# Shaping a minibinder for peptide deformylase

An arginine on a strand of peptide deformylase from the Parcubacteria group offers a binder two holds: a backbone to hydrogen-bond with and a long side chain to lean on. An 81-residue minibinder meets it with its first strand and lays its second helix across the neighboring surface. All structures and binding outcomes here are computer predictions, not measurements.

Target sequence: MSSIKTEKTKKAKILPVIIHPNPILRRLSEEILLTELKEPEFQQLLLDIEETMLKKDGAGLAAPQIGKNIRLFVLALEKKTLFCLNPQITKRSWAKAVEEEGCLSVLNKKGEIIYAPVERCRRVNFMYWDEKGEKKKIAATDMLARVIQHELDHLDGVLFIDKIVAAEK

Starting binder: MSEELRRAIAGFADAARRLEAVDDDDNEAESEAFRDYRRYHDAILALGYTVQPEEDENNPEKEYLVVRDRETQEVVFRMEL

This is the structural model for those sequences.
Amino acid sequence: MSSIKTEKTKKAKILPVIIHPNPILRRLSEEILLTELKEPEFQQLLLDIEETMLKKDGAGLAAPQIGKNIRLFVLALEKKTLFCLNPQITKRSWAKAVEEEGCLSVLNKKGEIIYAPVERCRRVNFMYWDEKGEKKKIAATDMLARVIQHELDHLDGVLFIDKIVAAEK
Amino acid sequence: MSEELRRAIAGFADAARRLEAVDDDDNEAESEAFRDYRRYHDAILALGYTVQPEEDENNPEKEYLVVRDRETQEVVFRMEL
Repeated sequence: MSSIKTEKTKKAKILPVIIHPNPILRRLSEEILLTELKEPEFQQLLLDIEETMLKKDGAGLAAPQIGKNIRLFVLALEKKTLFCLNPQITKRSWAKAVEEEGCLSVLNKKGEIIYAPVERCRRVNFMYWDEKGEKKKIAATDMLARVIQHELDHLDGVLFIDKIVAAEK
Repeated sequence: MSEELRRAIAGFADAARRLEAVDDDDNEAESEAFRDYRRYHDAILALGYTVQPEEDENNPEKEYLVVRDRETQEVVFRMEL
């Protein structure tokens, strides 16, 4: 006798955030088989990555940052969390902007987040599967586009420190 | 540029074009295009590069593939889609 309700009442956990230069952050993340959405352990992972992002006050969080090299990240958008499975950017604007970025996985010696200017595309067309296995498409701009590019880079083993530029005037 | 990288870039370009052209209602064709897109993206990444389709400066309807060194982010190759 198995109860789906038991899994739904389990409390979300705040997971340890993996810190650079841990090699987990440099691995290519693997695609998710959407049939995994039915697994209780995967559902627990979705709760935990969301709670970790929210508790750490992150704009987004990628699965490698909690030790899972799978193609998943989450975004804090308005009053909800977007769960982005197998995400892809399908179009990028020529227009770019330089803005400050930080990452929960990149700290100075005192354990504080390092911030630095990074150049990103201003607009992206973004496609993903959500936590229900439904395909979604978003045309994102400015801050949302920046966060999407930042989180997607994590899935490819790229950190924002690889892309630091000189500050804009 | 190595022949292996060149072939992977060509495969990615083909997949990107197919993905843009596919009918939203043709799930099988779309899935095949995504599978190839990911396959060649990952192959390019394994060779030490990133690949991204980007709009042309003057014509947003026109796109280029931009290949960068993964660590330095220098553009090493560029082609029209």

Each round alters the parent sequence, meaning the best design so far.

## The paired strand and the helix beside it

Binder Pro53, in the first strand, shares a backbone hydrogen bond with target Arg92. If we introduce Pro53Gly, does predicted binding go down? Yes, it drops. No reliable pose emerges, perhaps because flexible glycine lets the strand wander.

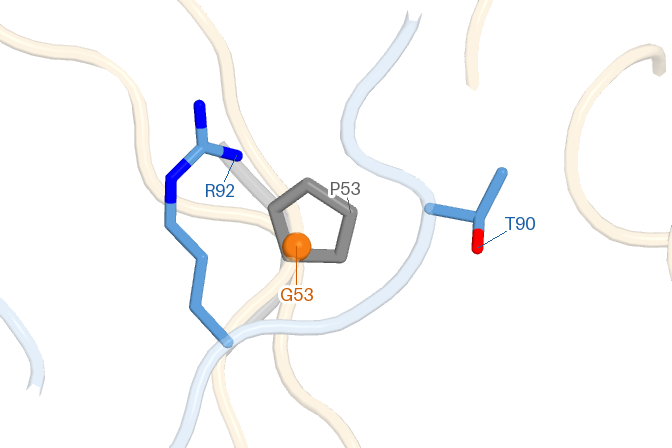
Pro53Gly near target Thr90 and Arg92, with the old side chain gray, the new one orange and target residues blue. Only one of the repeated predictions is pictured each time, with dashes for its possible hydrogen bonds; the text follows the consensus of the predictions, so the two can differ.

On the second helix, binder Arg38 forms a salt bridge with target Glu31 and rests against the like-charged Arg71. How does Arg38Trp compare with the parent sequence in predicted affinity? It falls far short. The complex has no dependable arrangement, plausibly because a bulky, neutral ring cannot replace the charge pair.

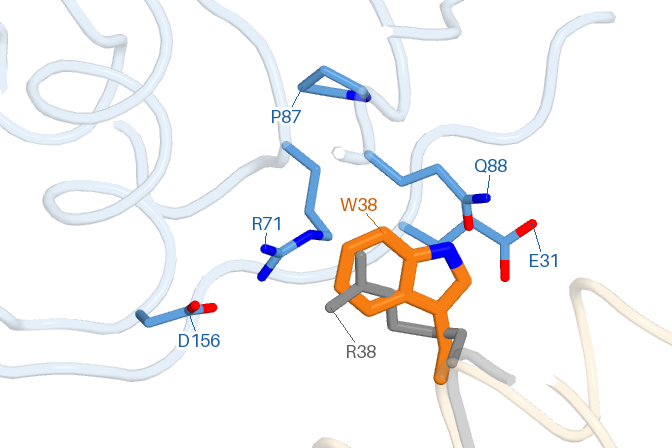
Arg38Trp among target Glu31, Arg71, Pro87, Gln88 and Asp156.

Return to binder Pro53 and its backbone bond to target Arg92. With Pro53Val, would the modelled complex be more or less stable? More stable, so valine joins the parent sequence. The backbone bond persists, although binder Gln52 and Glu54 each lose a contact with Arg92. Branched valine favors strand geometry, which may explain its advantage over both proline and glycine.

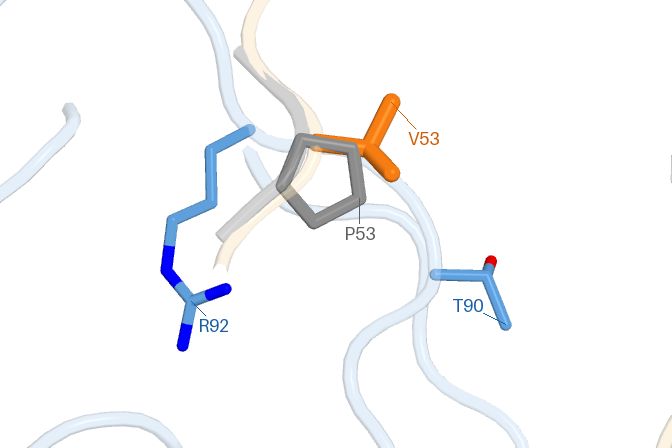
Pro53Val beside target Thr90 and Arg92.

## Polar contacts across loop, strands and helix

From a loop, binder Arg70 hydrogen-bonds to the backbone of target Asp156 and Gly157. How does Arg70His affect predicted binding? It probably matches the parent sequence, which stays unchanged. Histidine finds no lasting contact, suggesting those bonds add little here.

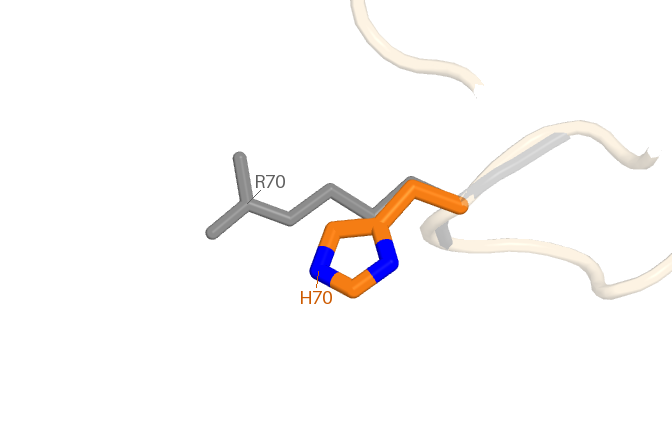
Arg70His, with the old binder laid onto the new pose and no target residue near enough to draw.

Binder Glu63, in the second strand, lies against target Lys91 and pairs with its charge. What is the verdict on Glu63Asp? Neutral in the prediction, so glutamate stays. The shorter acid keeps both interactions, apparently reaching far enough.

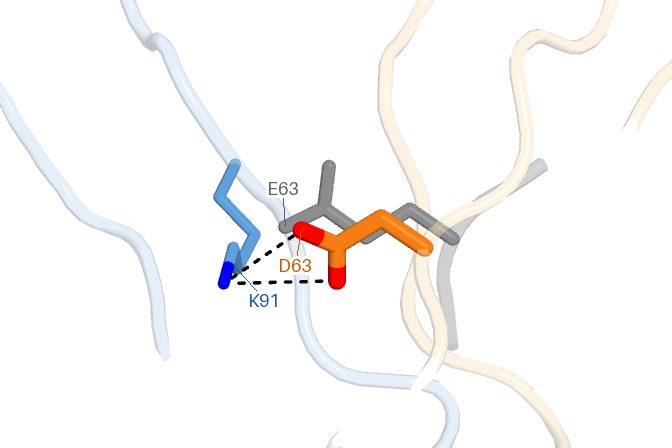
Glu63Asp next to target Lys91.

On the second helix, binder His41 only grazes target Gln88 and Asp156. Where does His41Tyr land relative to the parent sequence? Far above it in predicted binding, and the swap is kept. Tyrosine presses against both residues and hydrogen-bonds to Asp156, so its longer reach probably closes a gap. Binder Asp42 also ceases to crowd that acid.

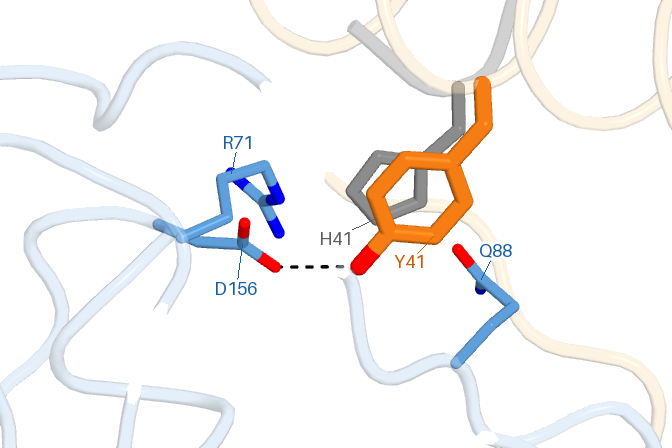
His41Tyr with target Arg71, Gln88 and Asp156.

Binder Glu54 brushes target Arg92, while binder Arg70 now touches target Leu28 and bonds to the backbone of Arg26 and Asp156. If we introduce Glu54Leu/Arg70Ala, does computed binding go down? Yes, it drops steeply, leaving no trustworthy pose. Losing the loop's contacts may matter, but neither swap can be blamed separately.

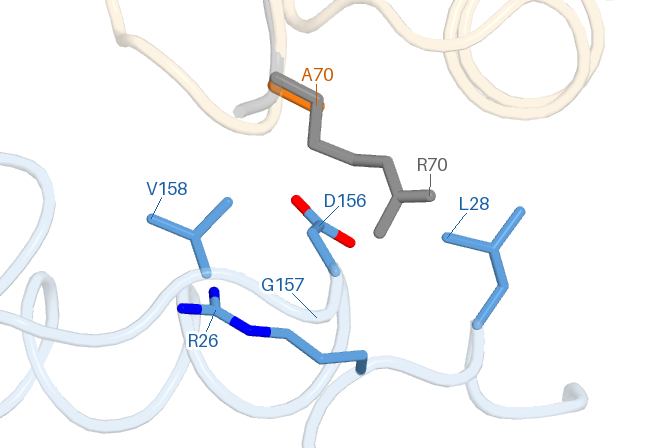
Arg70Ala, with the variant laid onto the earlier pose, near target Arg26, Leu28, Asp156, Gly157 and Val158.

Binder Glu55 contacts target Lys91 and Ser93, pairs backbones with Arg92 and forms a salt bridge with Arg123. How does Glu55Ile compare in expected affinity? It falls far short of the parent sequence. Isoleucine keeps the Lys91 and Arg92 contacts and adds a backbone bond to target Trp94, but the lost salt bridge seems to matter more.

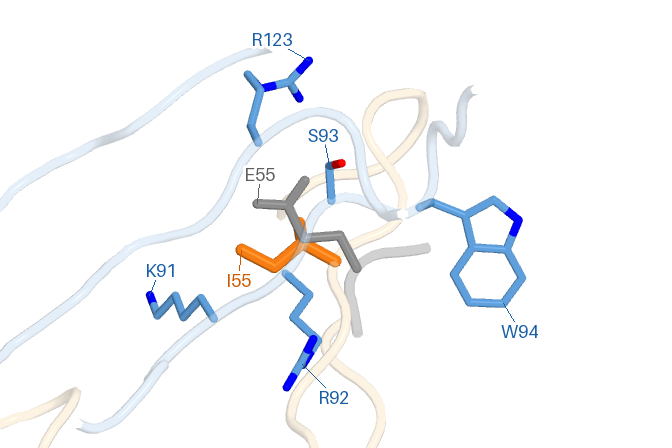
Glu55Ile amid target Lys91, Arg92, Ser93, Trp94 and Arg123.

## The helix end and the start of the strand

Binder Tyr41 sits against target Gln88 and Asp156, hydrogen-bonding to the latter. Would Tyr41Arg make the modelled complex more or less stable? Much less stable. Arginine gives up those contacts and brings its positive charge near target Arg71, so repulsion probably compounds the lost fit.

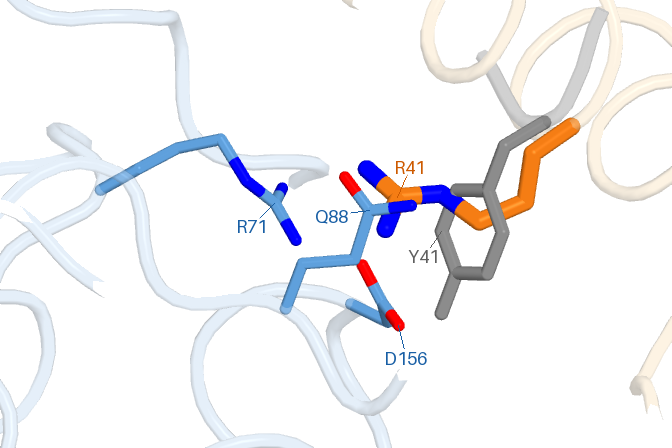
Tyr41Arg with target Arg71, Gln88 and Asp156.

Farther along the helix, binder Ala46 scarcely reaches target Leu28. What does Ala46Arg do to predicted binding? It probably outperforms the parent sequence, and it is carried forward. Arginine forms a salt bridge with target Glu30, a likely source of the gain. Elsewhere, binder Leu19 meets target Met127, and binder Asn27 bonds to target Lys135.

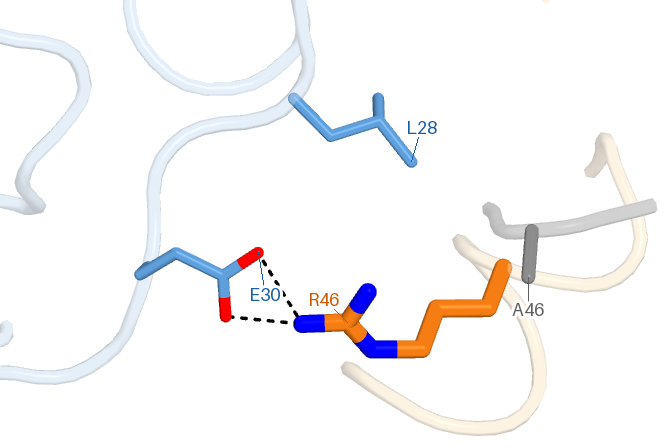
Ala46Arg near target Leu28 and Glu30.

In the first strand, binder Gln52 leans on target Arg92. What is the verdict on Gln52Met? Detrimental to predicted binding. Methionine touches both Ile89 and Arg92 of the target, so its own contacts do not explain the decline. Binder Asp42 now lies near target Glu31, a possible repulsion.

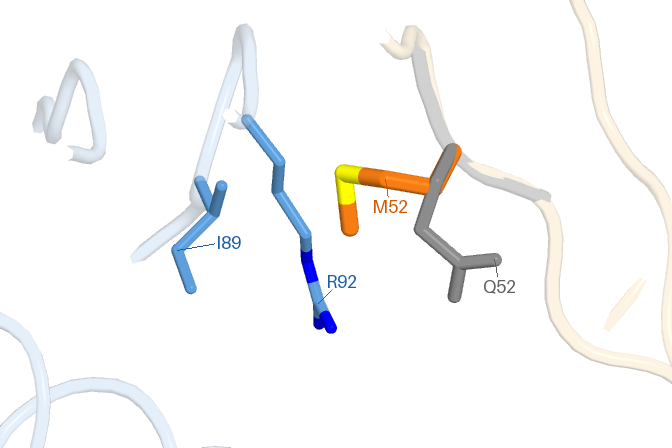
Gln52Met beside target Ile89 and Arg92.

Back on the helix, binder Leu45 nestles against target Leu28 and Asp156. Where does Leu45Asp land relative to the parent sequence? Far below it in computed binding. Aspartate holds no stable contact, and binder Arg38 and Tyr41 stop packing against target Gln88. A short acid probably suits neither a greasy neighbor nor an acidic one.

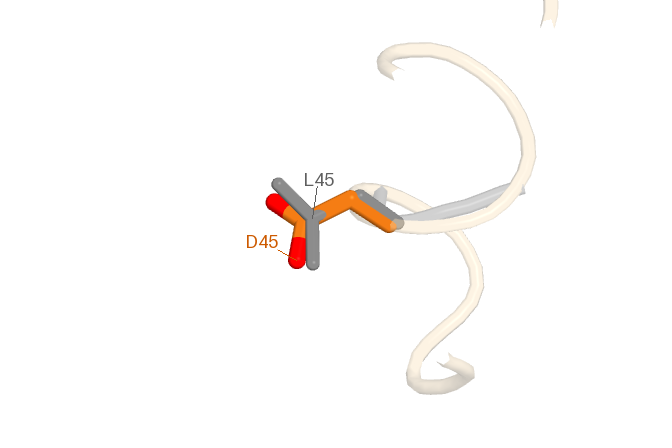
Leu45Asp, with the old binder laid onto the new pose and no target residue near enough to draw.

## The target's lysines and the helix face

Binder Ser31 hydrogen-bonds to target Lys135, while binder Glu63 still packs and pairs charges with target Lys91. If we introduce Ser31Asp/Glu63Leu, does predicted binding go down? No, it goes up, and both swaps enter the parent sequence. Asp31 forms a salt bridge with Lys135, as binder Asn27 lets go of that lysine, and Leu63 keeps only the packing against Lys91. Either the new charge pair or leucine's fit along the lysine's carbon chain could be responsible.

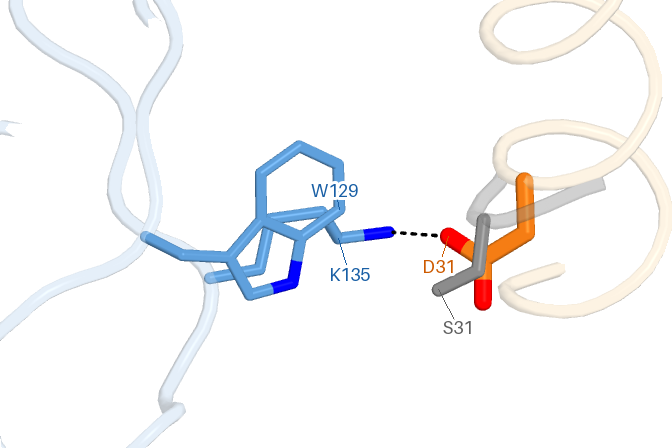
Ser31Asp near target Trp129 and Lys135.

Binder Phe34 covers target Gln88, Met127 and Trp129. How does Phe34Tyr compare in predicted affinity? It matches the parent sequence closely, and phenylalanine stays. Tyrosine gains a hydrogen bond to the backbone of target Asn86 but loses Trp129, apparently an even trade.

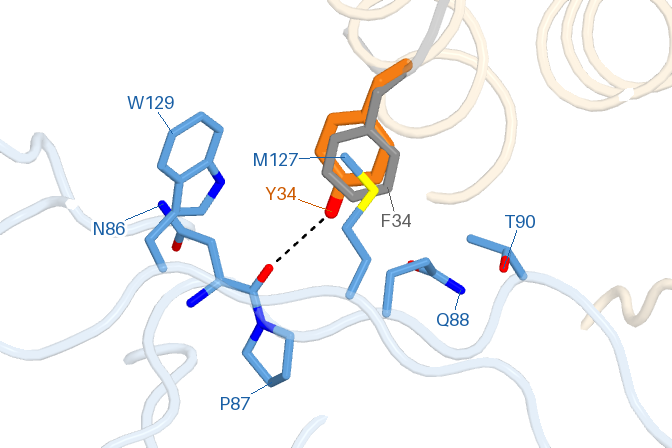
Phe34Tyr among target Asn86, Gln88, Met127 and Trp129.

Binder Arg38, bridging to target Glu31 near Arg71, now also touches and hydrogen-bonds to Gln88. Would Arg38Pro leave the modelled complex more or less stable? Far less stable, with no convincing pose. Like tryptophan, proline removes the charge, and it may also distort the helix.

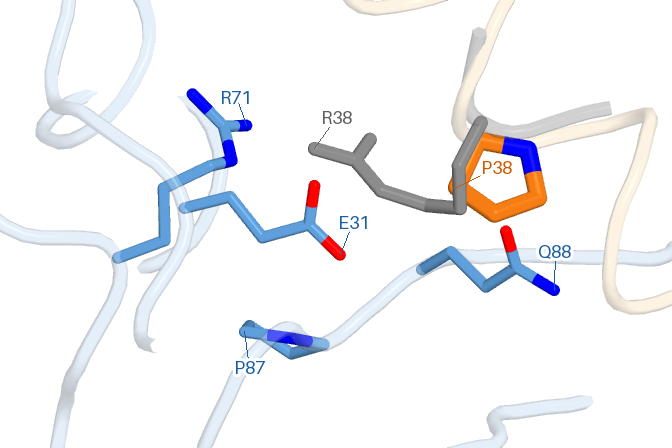
Arg38Pro with target Glu31, Arg71, Pro87 and Gln88.

Binder Leu45 still rests on target Leu28 and Asp156. How does Leu45His affect predicted binding? It probably underperforms the parent sequence by a wide margin. Histidine touches the same residues, but binder Leu19, Arg38 and Arg70 lose packing elsewhere. Together with the aspartate result, this suggests the position needs a nonpolar side chain.

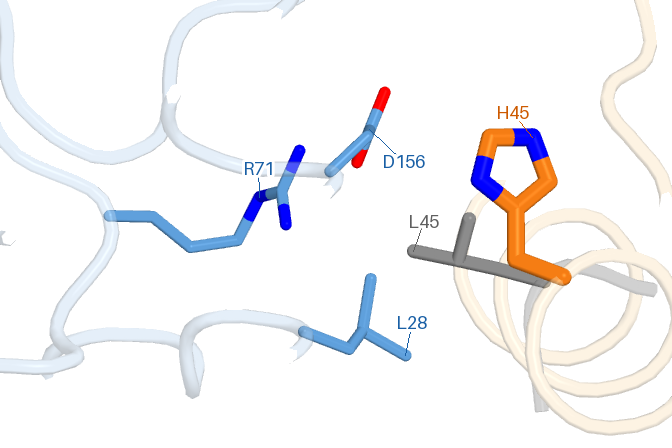
Leu45His beside target Leu28, Arg71 and Asp156.

## The whole interface

The best design carries Ser31Asp/His41Tyr/Ala46Arg/Pro53Val/Glu63Leu. It is predicted to bind far better than the starting binder, with a confidently modelled interface.

Final binder: MSEELRRAIAGFADAARRLEAVDDDDNEAEDEAFRDYRRYYDAILRLGYTVQVEEDENNPEKLYLVVRDRETQEVVFRMEL

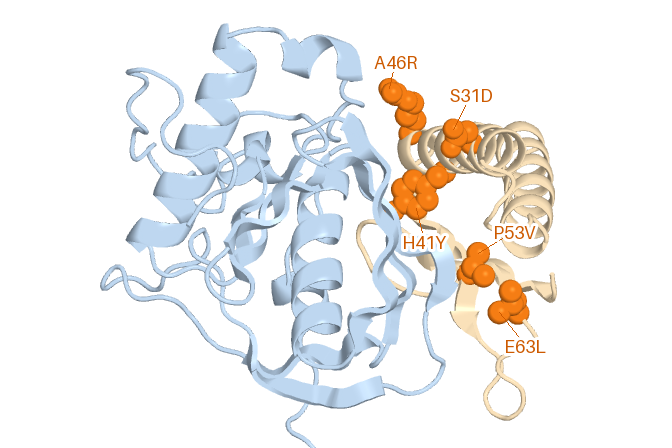
The final complex, with the target pale blue, the binder pale orange and side chains that differ from the start as orange spheres.

On the binder's second helix, the predictions favor an aromatic ring at 34 over target Met127, arginine at 38 facing target Glu31, tyrosine at 41 reaching target Gln88 and Asp156, and leucine at 45 against target Leu28. Arginine is also favored at 46, although its salt bridge does not appear in the final complex.

In the first strand, they favor valine at 53 for backbone pairing with target Arg92, glutamine over methionine at 52, and glutamate at 55 for target Arg123. Binder Asp31 and Leu63, facing target Lys135 and Lys91, are supported only as a pair.

The predictions argue against glycine at binder position 53, tryptophan or proline at 38, arginine at 41, polar side chains at 45, trading away the acid at 55, and stripping the charges from 54 and 70 together.